A tyrosine on a loop between two helices is the most distinctive residue of this site on the target, a universal stress protein. The flanking helices offer a histidine, an isoleucine, a phenylalanine and several glutamates. The binder is a 93-residue miniprotein. All structures here are predicted, and binding outcomes are computed from them rather than measured.

Target sequence: MTILAAIGEEQHSQHVVSVAYDLAETYGETLVALHVVPKEEFNEHKEAIRATPGYAHFSLDQEESSGAEFAQRVVEESLDDFDRDTVEPRGRVGTPADKILAEAEYIDARFVVIGAKHRSPVGKALFGSTAQKVLLNSDYPTVTTADN

Starting binder sequence: GEEEEEELVESYEELFIKILNKYDDDDDDDDDDDDFMFRHRVVLLRDLVADLVKKNSDITKEALLKAARRLLKKNPSSRTIIAVISLLEVILQ

Predicted starting complex, target first:
């Protein structure tokens, strides 16, 4: 089994990565660090790139590869001195909540780790639409994190 | 010829600007998670620039310098300045 961290959906990605990495070490498992590029973003990138001479073909795989590279950079920014073999960055293109849920199933996640958007003045965590959809629809244990 | 090269320079320049400044990057809008999307676009563009340098090194360098000049023209945002520096690093290697 594997720990899944959703990256770039909330302003708390550093905390999400930190909590998820601690879980991965505790269970002796890998951490999949997932960034989902919205389909609208991919379509706009593809349109611009394919209009450029020599780039008639820009693929889903290329976008997902750059998304994985971005996820790796976020992990590196979030963790001091970590075991790089523990972390597998991944990129997907689609609707963020749907792809997080699909990835959790694909890897048979032990935990899905997501962040809260912010806290209200009375200390209650507020969740963005992606986090709400994941919490409501996950068949896997889901850990939420919030900063102070 | 020279006309073809100038057209390539212009095409590469417009690609670089379009990826970074998708729409009017009017800053004061709802920027909650936009910084992560912008940072991903910078990563994508670095890969594209590296690939283009292999194909047309001089054309790519000229196009990137022209795009940088336009992006930094007046009161560029901090994230735009960082992005331009990051992209220029690719052509210095």
């Amino acid at each position: 089994m594997t720990i899944l961290a959703a990256i770039g959906e909330e302003q708390h990605s550093q905390h999400v990565v930190s909590v998820a990495y601690d879980l991965a070490e505790t269970y002796g498992e890998t951490l999949v660090a997932l960034h989902v590029v919205p389909k609208e973003e991919f379509n706009e990138h593809k349109e611009a790139i394919r209009a450029t001479p020599g780039y008639a073909h820009f693929s889903l795989d290329q976008e997902e590869s750059s998304g994985a590279e971005f996820a790796q950079r976020v992990v590196e920014e979030s963790l001091d001195d970590f075991d790089r073999d523990t972390v597998e960055p991944r990129g997907r293109v689609g609707t963020p909540a749907d792809k997080i849920l699909a990835e959790a199933e694909y890897i048979d996640a032990r935990f899905v780790v997501i962040g809260a958007k912010h806290r209200s003045p009375v200390g209650k965590a507020l969740f963005g639409s992606t986090a709400q959809k994941v919490l409501l629809n996950s068949d896997y244990p889901t850990v939420t994190t919030a900063d102070n | 010829g020279e006309e073809e090269e100038e057209e390539l320079v212009e095409s590469y320049e417009e690609l670089f600007i379009k990826i970074l400044n998708k729409y009017d990057d009017d800053d004061d809008d709802d920027d909650d998670d936009d910084d992560f999307m912008f940072r991903h676009r910078v990563v994508l563009l670095r890969d594209l620039v590296a690939d283009l340098v292999k194909k047309n090194s001089d054309i790519t360098k000229e196009a990137l310098l022209k795009a940088a000049r336009r992006l930094l023209k007046k009161n560029p945002s901090s994230r735009t300045i960082i992005a331009v520096i990051s992209l220029l690093e690719v052509i210095l290697q």

At the start, the binder's first helix lies along the target from His45 to Pro53. Its second helix runs from target Phe70, past Ser66, to that loop tyrosine, Tyr55. Each step makes one or two changes to the template, meaning the best design so far, and is judged against it.

Introduced into the starting design, D35E and F36V produce a gain in predicted binding. In the binder's second helix, Val36 keeps the contacts of Phe36 with target Gly8 and Phe70 and gives up Ser13. Neither Asp35 nor Glu35 engages the target consistently. A smaller hydrophobic group may sit more easily here, although the gain cannot be assigned to either change alone. Both are carried forward.

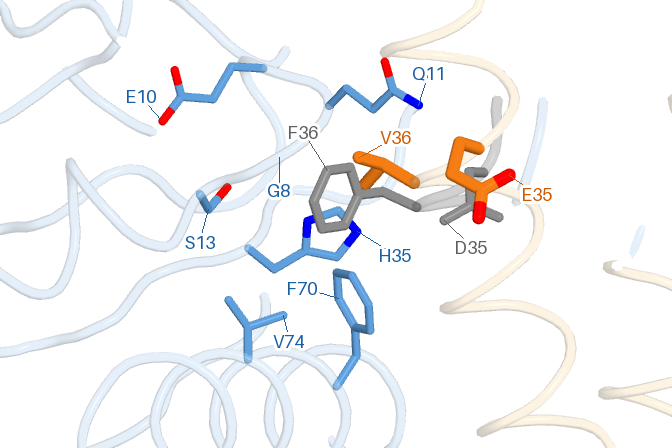
F36V and D35E near target Gly8, Ser13 and Phe70, with old side chains in gray, new ones in orange and target residues in blue. In every panel, a dashed line is a polar contact in that particular model; some don't hold up in repeat predictions, and the text doesn't count them.

Predicted affinity following Y12D and R41Y turns out much lower. Binder Tyr41 rests against target His45 as Arg41 did, but Asp12, in the first helix, loses the hold of Tyr12 on target Thr52. Binder Leu8 and Ser11 also leave target Pro53, and Leu15 leaves Ala48. Binder His40 gains a hydrogen bond to the backbone of target Gly67, but the overall pattern suggests a loosened first helix. The template is kept.

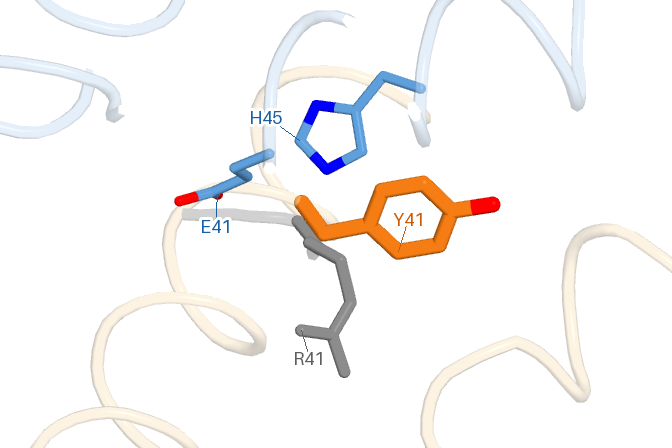
R41Y beside target Glu41 and His45.

L15M renders the binder far less potent in the model. Leu15, in the first helix, fits against target Ala48, Ile49 and Thr52, whereas the methionine variant cannot be placed reliably. Methionine is also hydrophobic, so this patch may depend on the compact, branched shape of leucine. The change is dropped.

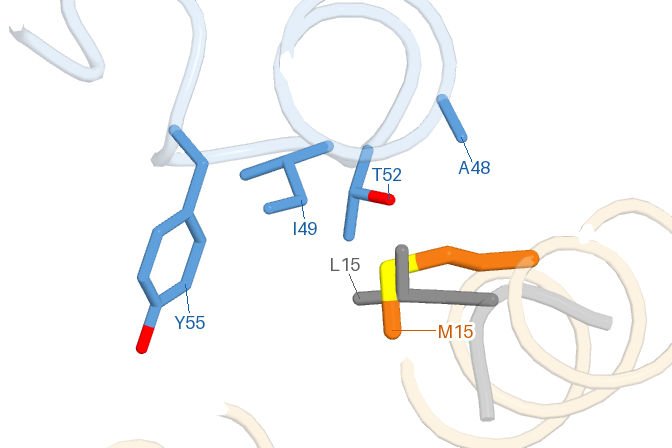
L15M with target Ala48, Ile49, Thr52 and Tyr55.

Made together, R39Q and L44V produce a large loss in computed binding. In the template's second helix, Arg39 lies against target Phe70 and forms a salt bridge with Glu77, while Leu44 reaches target His45, Phe58 and Ser66. Glutamine lacks the charge and valine the reach, so either could be responsible. The variant's position is too uncertain to tell, and neither change is retained.

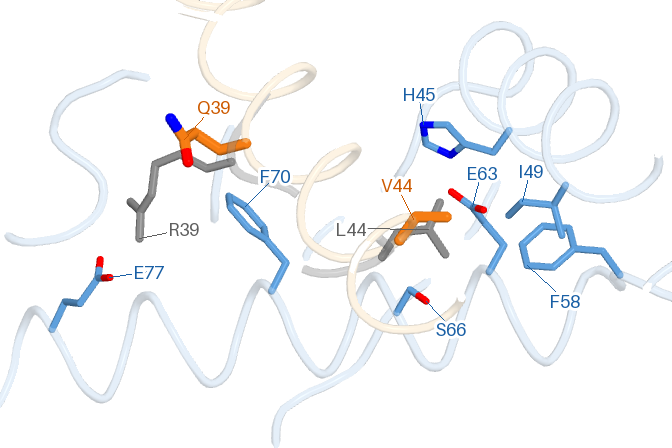
L44V and R39Q with target His45, Phe58, Ser66, Phe70 and Glu77.

After D47F and L48W, modelled affinity is much lower. Binder Phe47 removes the like-charge approach of Asp47 to target Glu69 and touches Ser65. Binder Trp48 adds target Thr52 to the Ile49 and Tyr55 contacts of Leu48. These apparent improvements do not explain the result. However, binder His40 loses its packing against target Ser66 and picks up His35, so the added bulk may displace the second helix. The template stands.

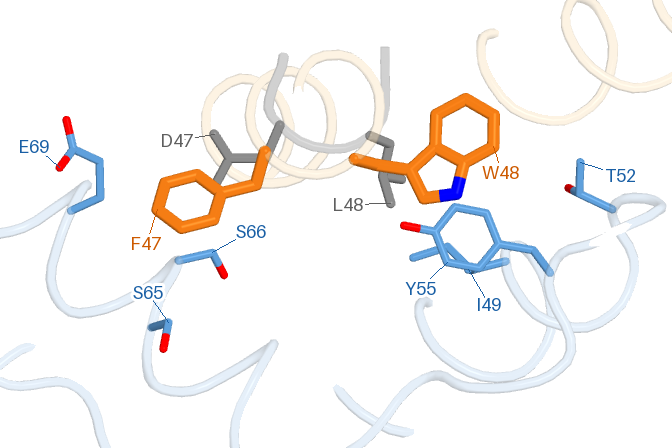
L48W and D47F with target Ile49, Thr52, Tyr55, Ser65 and Glu69.

H40R makes the binder far less potent by prediction. His40, in the second helix, nestles among target Val37, Ser66 and Phe70 and hydrogen-bonds to Ser66. Arg40 keeps Val37 but trades the others for packing and a hydrogen bond with target His35. Binder Leu44 gains a backbone hydrogen bond to target Ser66, while binder Ile19 loses target His45 and binder Lys22 loses target Glu41 and Glu44. Arginine is probably too long for this niche, and His40 stays.

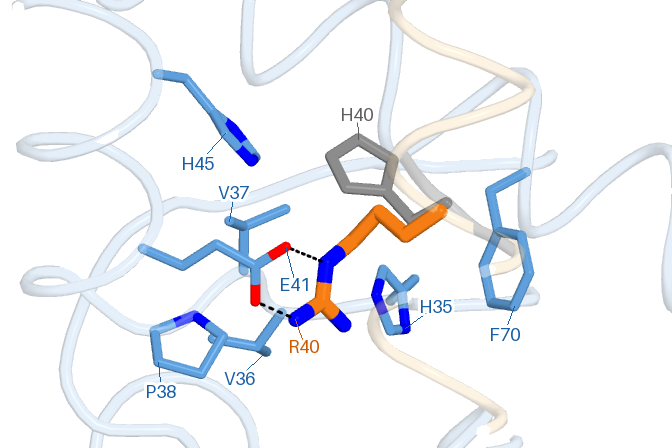
H40R with target His35, Val37, His45 and Phe70.

Introduced into the template, V43E produces a large loss in predicted binding. Binder Val43 sits against target Glu69 and Phe70, and no dependable arrangement emerges with glutamate in its place. A charged group probably suits the aromatic ring poorly, and this one would also face the like charge of Glu69. Valine is retained.

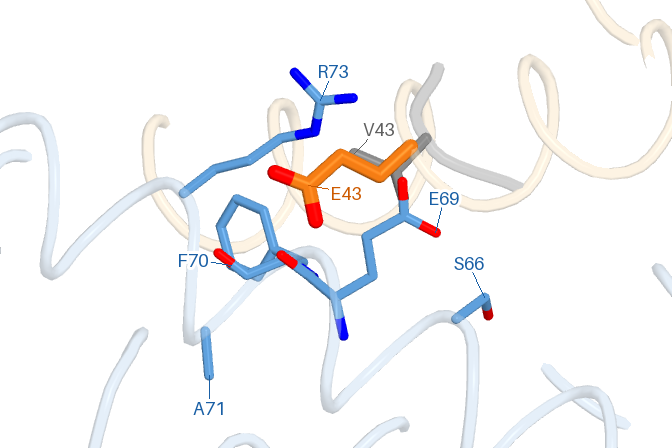
V43E, laid onto the template's pose, with target Ser66, Glu69, Phe70 and Arg73.

Computed affinity following R39V and L44H turns out far lower, and the model of the complex is unreliable. Binder Val39 cannot form the salt bridge that Arg39 makes with target Glu77. Histidine at binder position 44 puts a polar ring where leucine meets target His45 and Phe58. As these positions again change together, their contributions remain unresolved. Both changes are discarded.

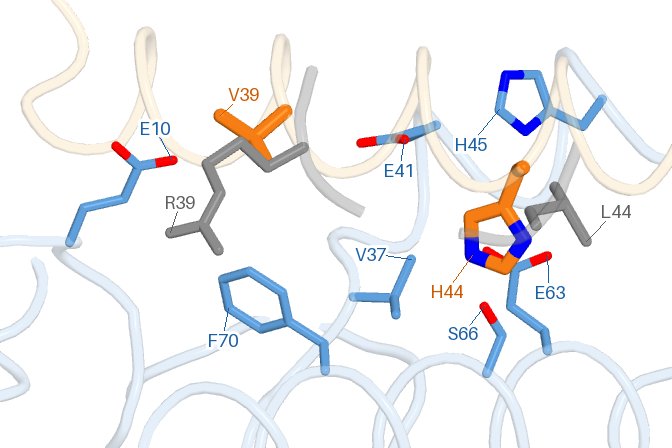
L44H and R39V with target Val37, His45, Ser66 and Phe70.

D33K and L48V render the binder more potent in the prediction. Binder position 33 stays marginal, grazing target Gly8 as aspartate and Thr130 as lysine. Binder Val48 keeps target Tyr55 but lets go of Ile49, and binder Asp51 now lies against Tyr55. The smaller side chain may let the second helix settle beside the tyrosine, though replacing a negative charge in an acid-rich stretch of the binder could also help. Both changes join the template.

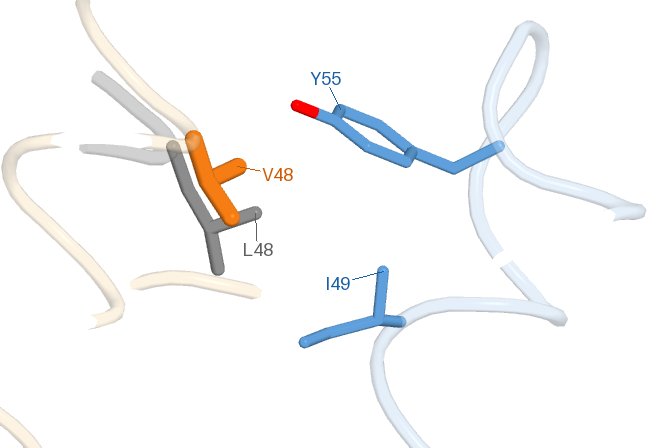
L48V beside target Ile49 and Tyr55.

The pair I19N and D31I produces a loss in modelled binding. Ile19, in the binder's first helix, leans on target His45, whereas Asn19 only brushes Ala48, and binder Lys18 loses its own contact with Ala48. Binder position 31 has no persistent partner with either residue. The loss of nonpolar cover for the histidine is a plausible cause, though untested alone. The template is unchanged.

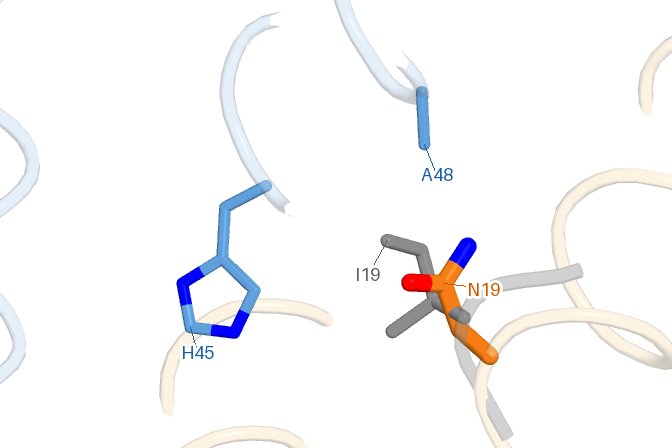
I19N beside target His45 and Ala48.

With I19L and L52P, predicted affinity is much lower. In the template, binder Ile19 meets target His45 and binder Leu52 meets target Tyr55, but the variant has no trustworthy placement. Proline lacks a backbone amide hydrogen and probably disturbs the second helix, although the altered branching at position 19 may matter too. Neither change is kept.

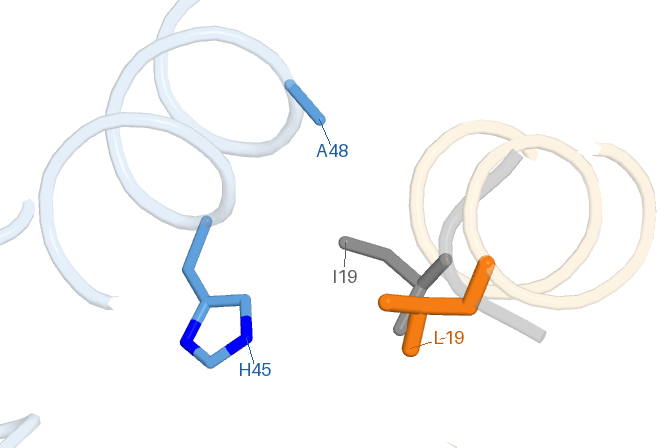
I19L, laid onto the template's pose, with target His45 and Ala48.

R41K and R46H leave the binder less potent in the calculation. In the current template, binder Arg41 forms salt bridges with target Glu41 and Glu44, and both hydrogen-bonds to and rests on His45. Lys41 keeps only the nonpolar contact, suggesting that this network needs arginine's broad guanidinium group as well as its charge. Binder His46 eases the like-charge approach of Arg46 to target Arg73 but scarcely reaches it. The pair is set aside.

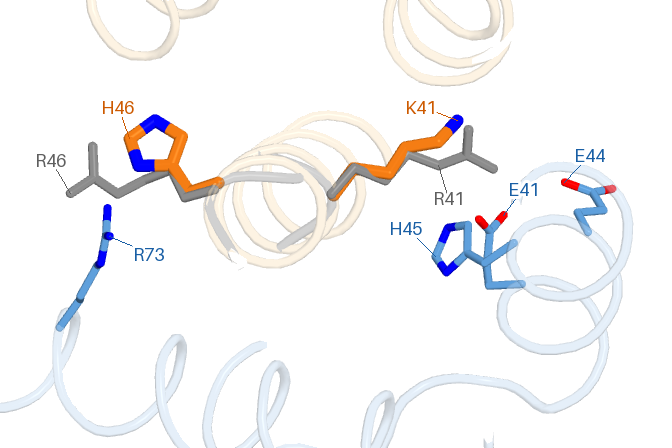
R41K and R46H with target Glu41, Glu44, His45 and Arg73.

Introduced into the template, S11E and M37L produce essentially no net change in predicted binding. Binder Glu11 touches target Pro53 as Ser11 did. Binder Leu37 keeps the contact of Met37 with target Glu41 and adds Pro38. Both positions appear to tolerate these replacements, unless their effects cancel, and the template stays as it is.

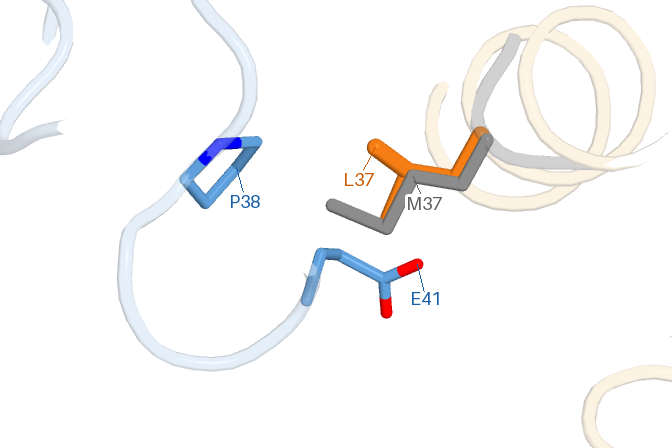
M37L beside target Pro38 and Glu41.

Modelled affinity following L8V and L15E turns out lower. Binder Val8 falls short of target Pro53, which Leu8 reached, and binder Glu15 exchanges target Ala48, Ile49 and Thr52 for Ala51. Binder Tyr12 gains packing and a hydrogen bond to the backbone of target Pro53, but Lys18 and Ile19 lose target Ala48 and His45. The first helix seems to shift, consistent with this largely nonpolar patch preferring leucine at position 15. Neither change is adopted.

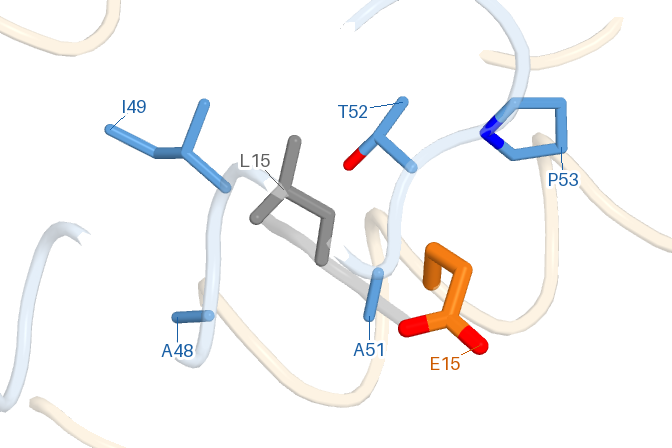
L15E with target Ala48, Ile49, Ala51, Thr52 and Pro53.

L52M renders the binder more potent by computation. Like Leu52, binder Met52 lies against target Tyr55, and the two residues now also share a hydrogen bond involving the backbone. Binder Val48 loses its contact with that tyrosine. The flexible, sulfur-containing side chain may accommodate the aromatic ring better, allowing the hydrogen bond to form. The change is carried forward.

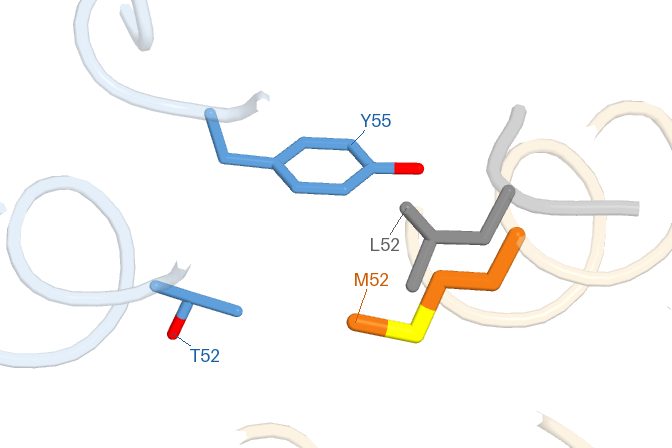
L52M beside target Thr52 and Tyr55.

On its own, L44E produces a large loss in computed binding. Binder Leu44 now sits among target His45, Ile49, Phe58 and Ser66, and the glutamate variant finds no convincing position. Burying a charge there is likely to be costly. Together with the losses in the pairs containing valine and histidine, this suggests a pocket that needs a hydrophobic group of leucine's size. Leucine stays.

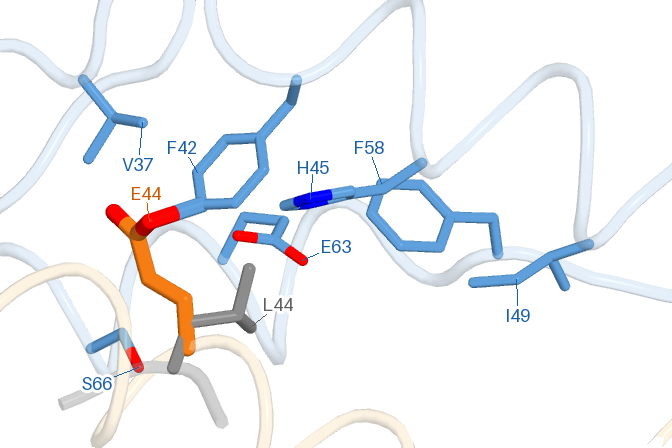
L44E with target His45, Ile49, Phe58 and Ser66.

Predicted affinity after Y23K and V43R is far lower. In the binder's loop, Lys23 loses the hydrogen bond of Tyr23 to target Glu41. Binder Arg43 keeps target Phe70, loses Ser66 and Glu69, and approaches the like-charged Arg73. Binder His40 also parts from target Ser66, and binder Arg41 from target Glu44, despite new contacts for binder Asp47 and Val48. Position 43 seems to suit neither charge, though Y23K may share the blame. The template is retained.

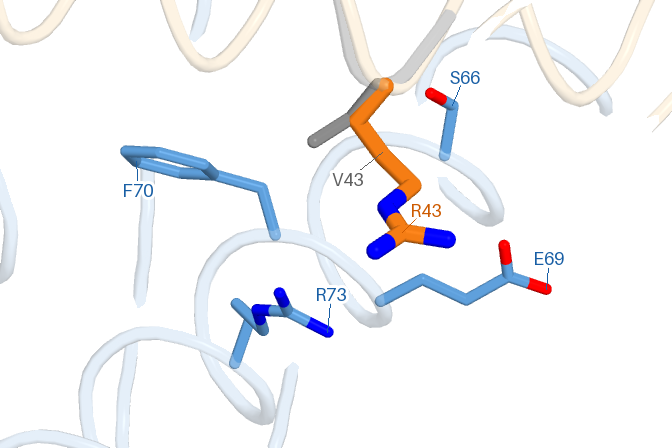
V43R with target Ser66, Glu69, Phe70 and Arg73.

K22N and D51M make the binder less potent in the model. Binder Asn22 loses the salt bridges from Lys22 to target Glu41 and Glu44. Binder Met51 still touches target Tyr55 but lacks the hydrogen bond of Asp51. Binder Arg41 loses its polar links to target Glu44 and His45, and binder Met52 its hydrogen bond to Tyr55. New contacts from binder His40 and Val48 apparently do not compensate, and both changes are dropped.

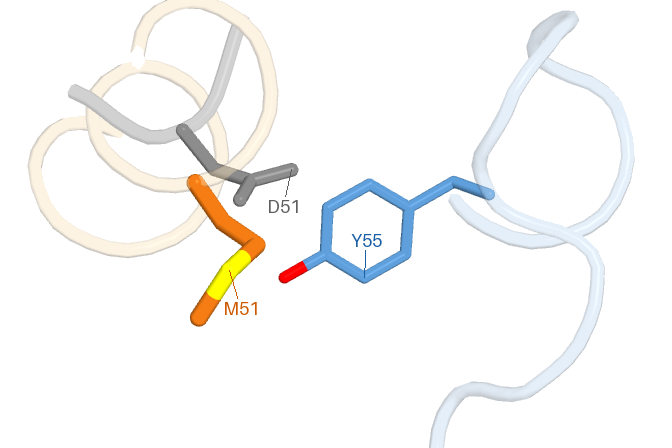
D51M beside target Tyr55.

The best design overall carries D33K, D35E, F36V, L48V and L52M. It is predicted to bind far better than the starting design, and its interface is modelled with confidence.

Final binder sequence: GEEEEEELVESYEELFIKILNKYDDDDDDDDDKDEVMFRHRVVLLRDVVADMVKKNSDITKEALLKAARRLLKKNPSSRTIIAVISLLEVILQ

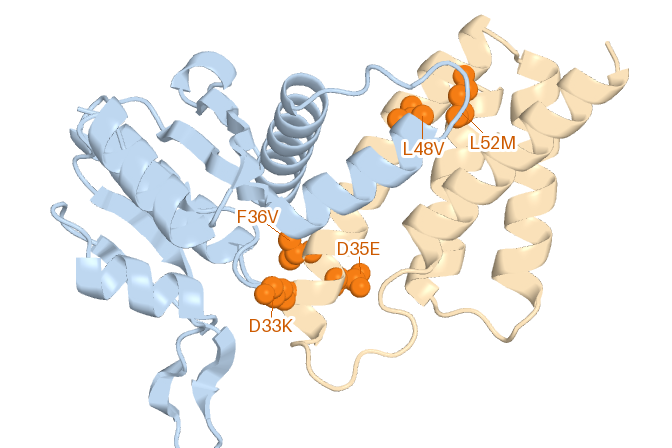
The final complex, with the target in pale blue, the binder in pale orange and the side chains that differ from the start as orange spheres.

The predictions favor a binder with closely fitted side chains at the core. Leu15 covers target Ala48, Ile49 and Thr52. His40 fits among target Val37, Ser66 and Phe70, hydrogen-bonding to Ser66. Val43 supplies a small, uncharged group against target Phe70, and Leu44 fills the space by target His45, Ile49 and Phe58. Single changes support each of these choices, as they do methionine over leucine at binder position 52, beside target Tyr55.

Paired changes give more tentative support to the surrounding positions. They favor binder Lys22 and Arg41 facing target Glu41 and Glu44, binder Arg39 facing target Glu77, and binder Asp51 as a hydrogen-bond partner for target Tyr55. They also favor Leu8, Tyr12 and Ile19 along the binder's first helix, and compact valines at binder positions 36 and 48. The models argue against charge at binder positions 15, 43 and 44, longer side chains at 15 and 40, paired aromatics at 47 and 48, and probably proline in the second helix.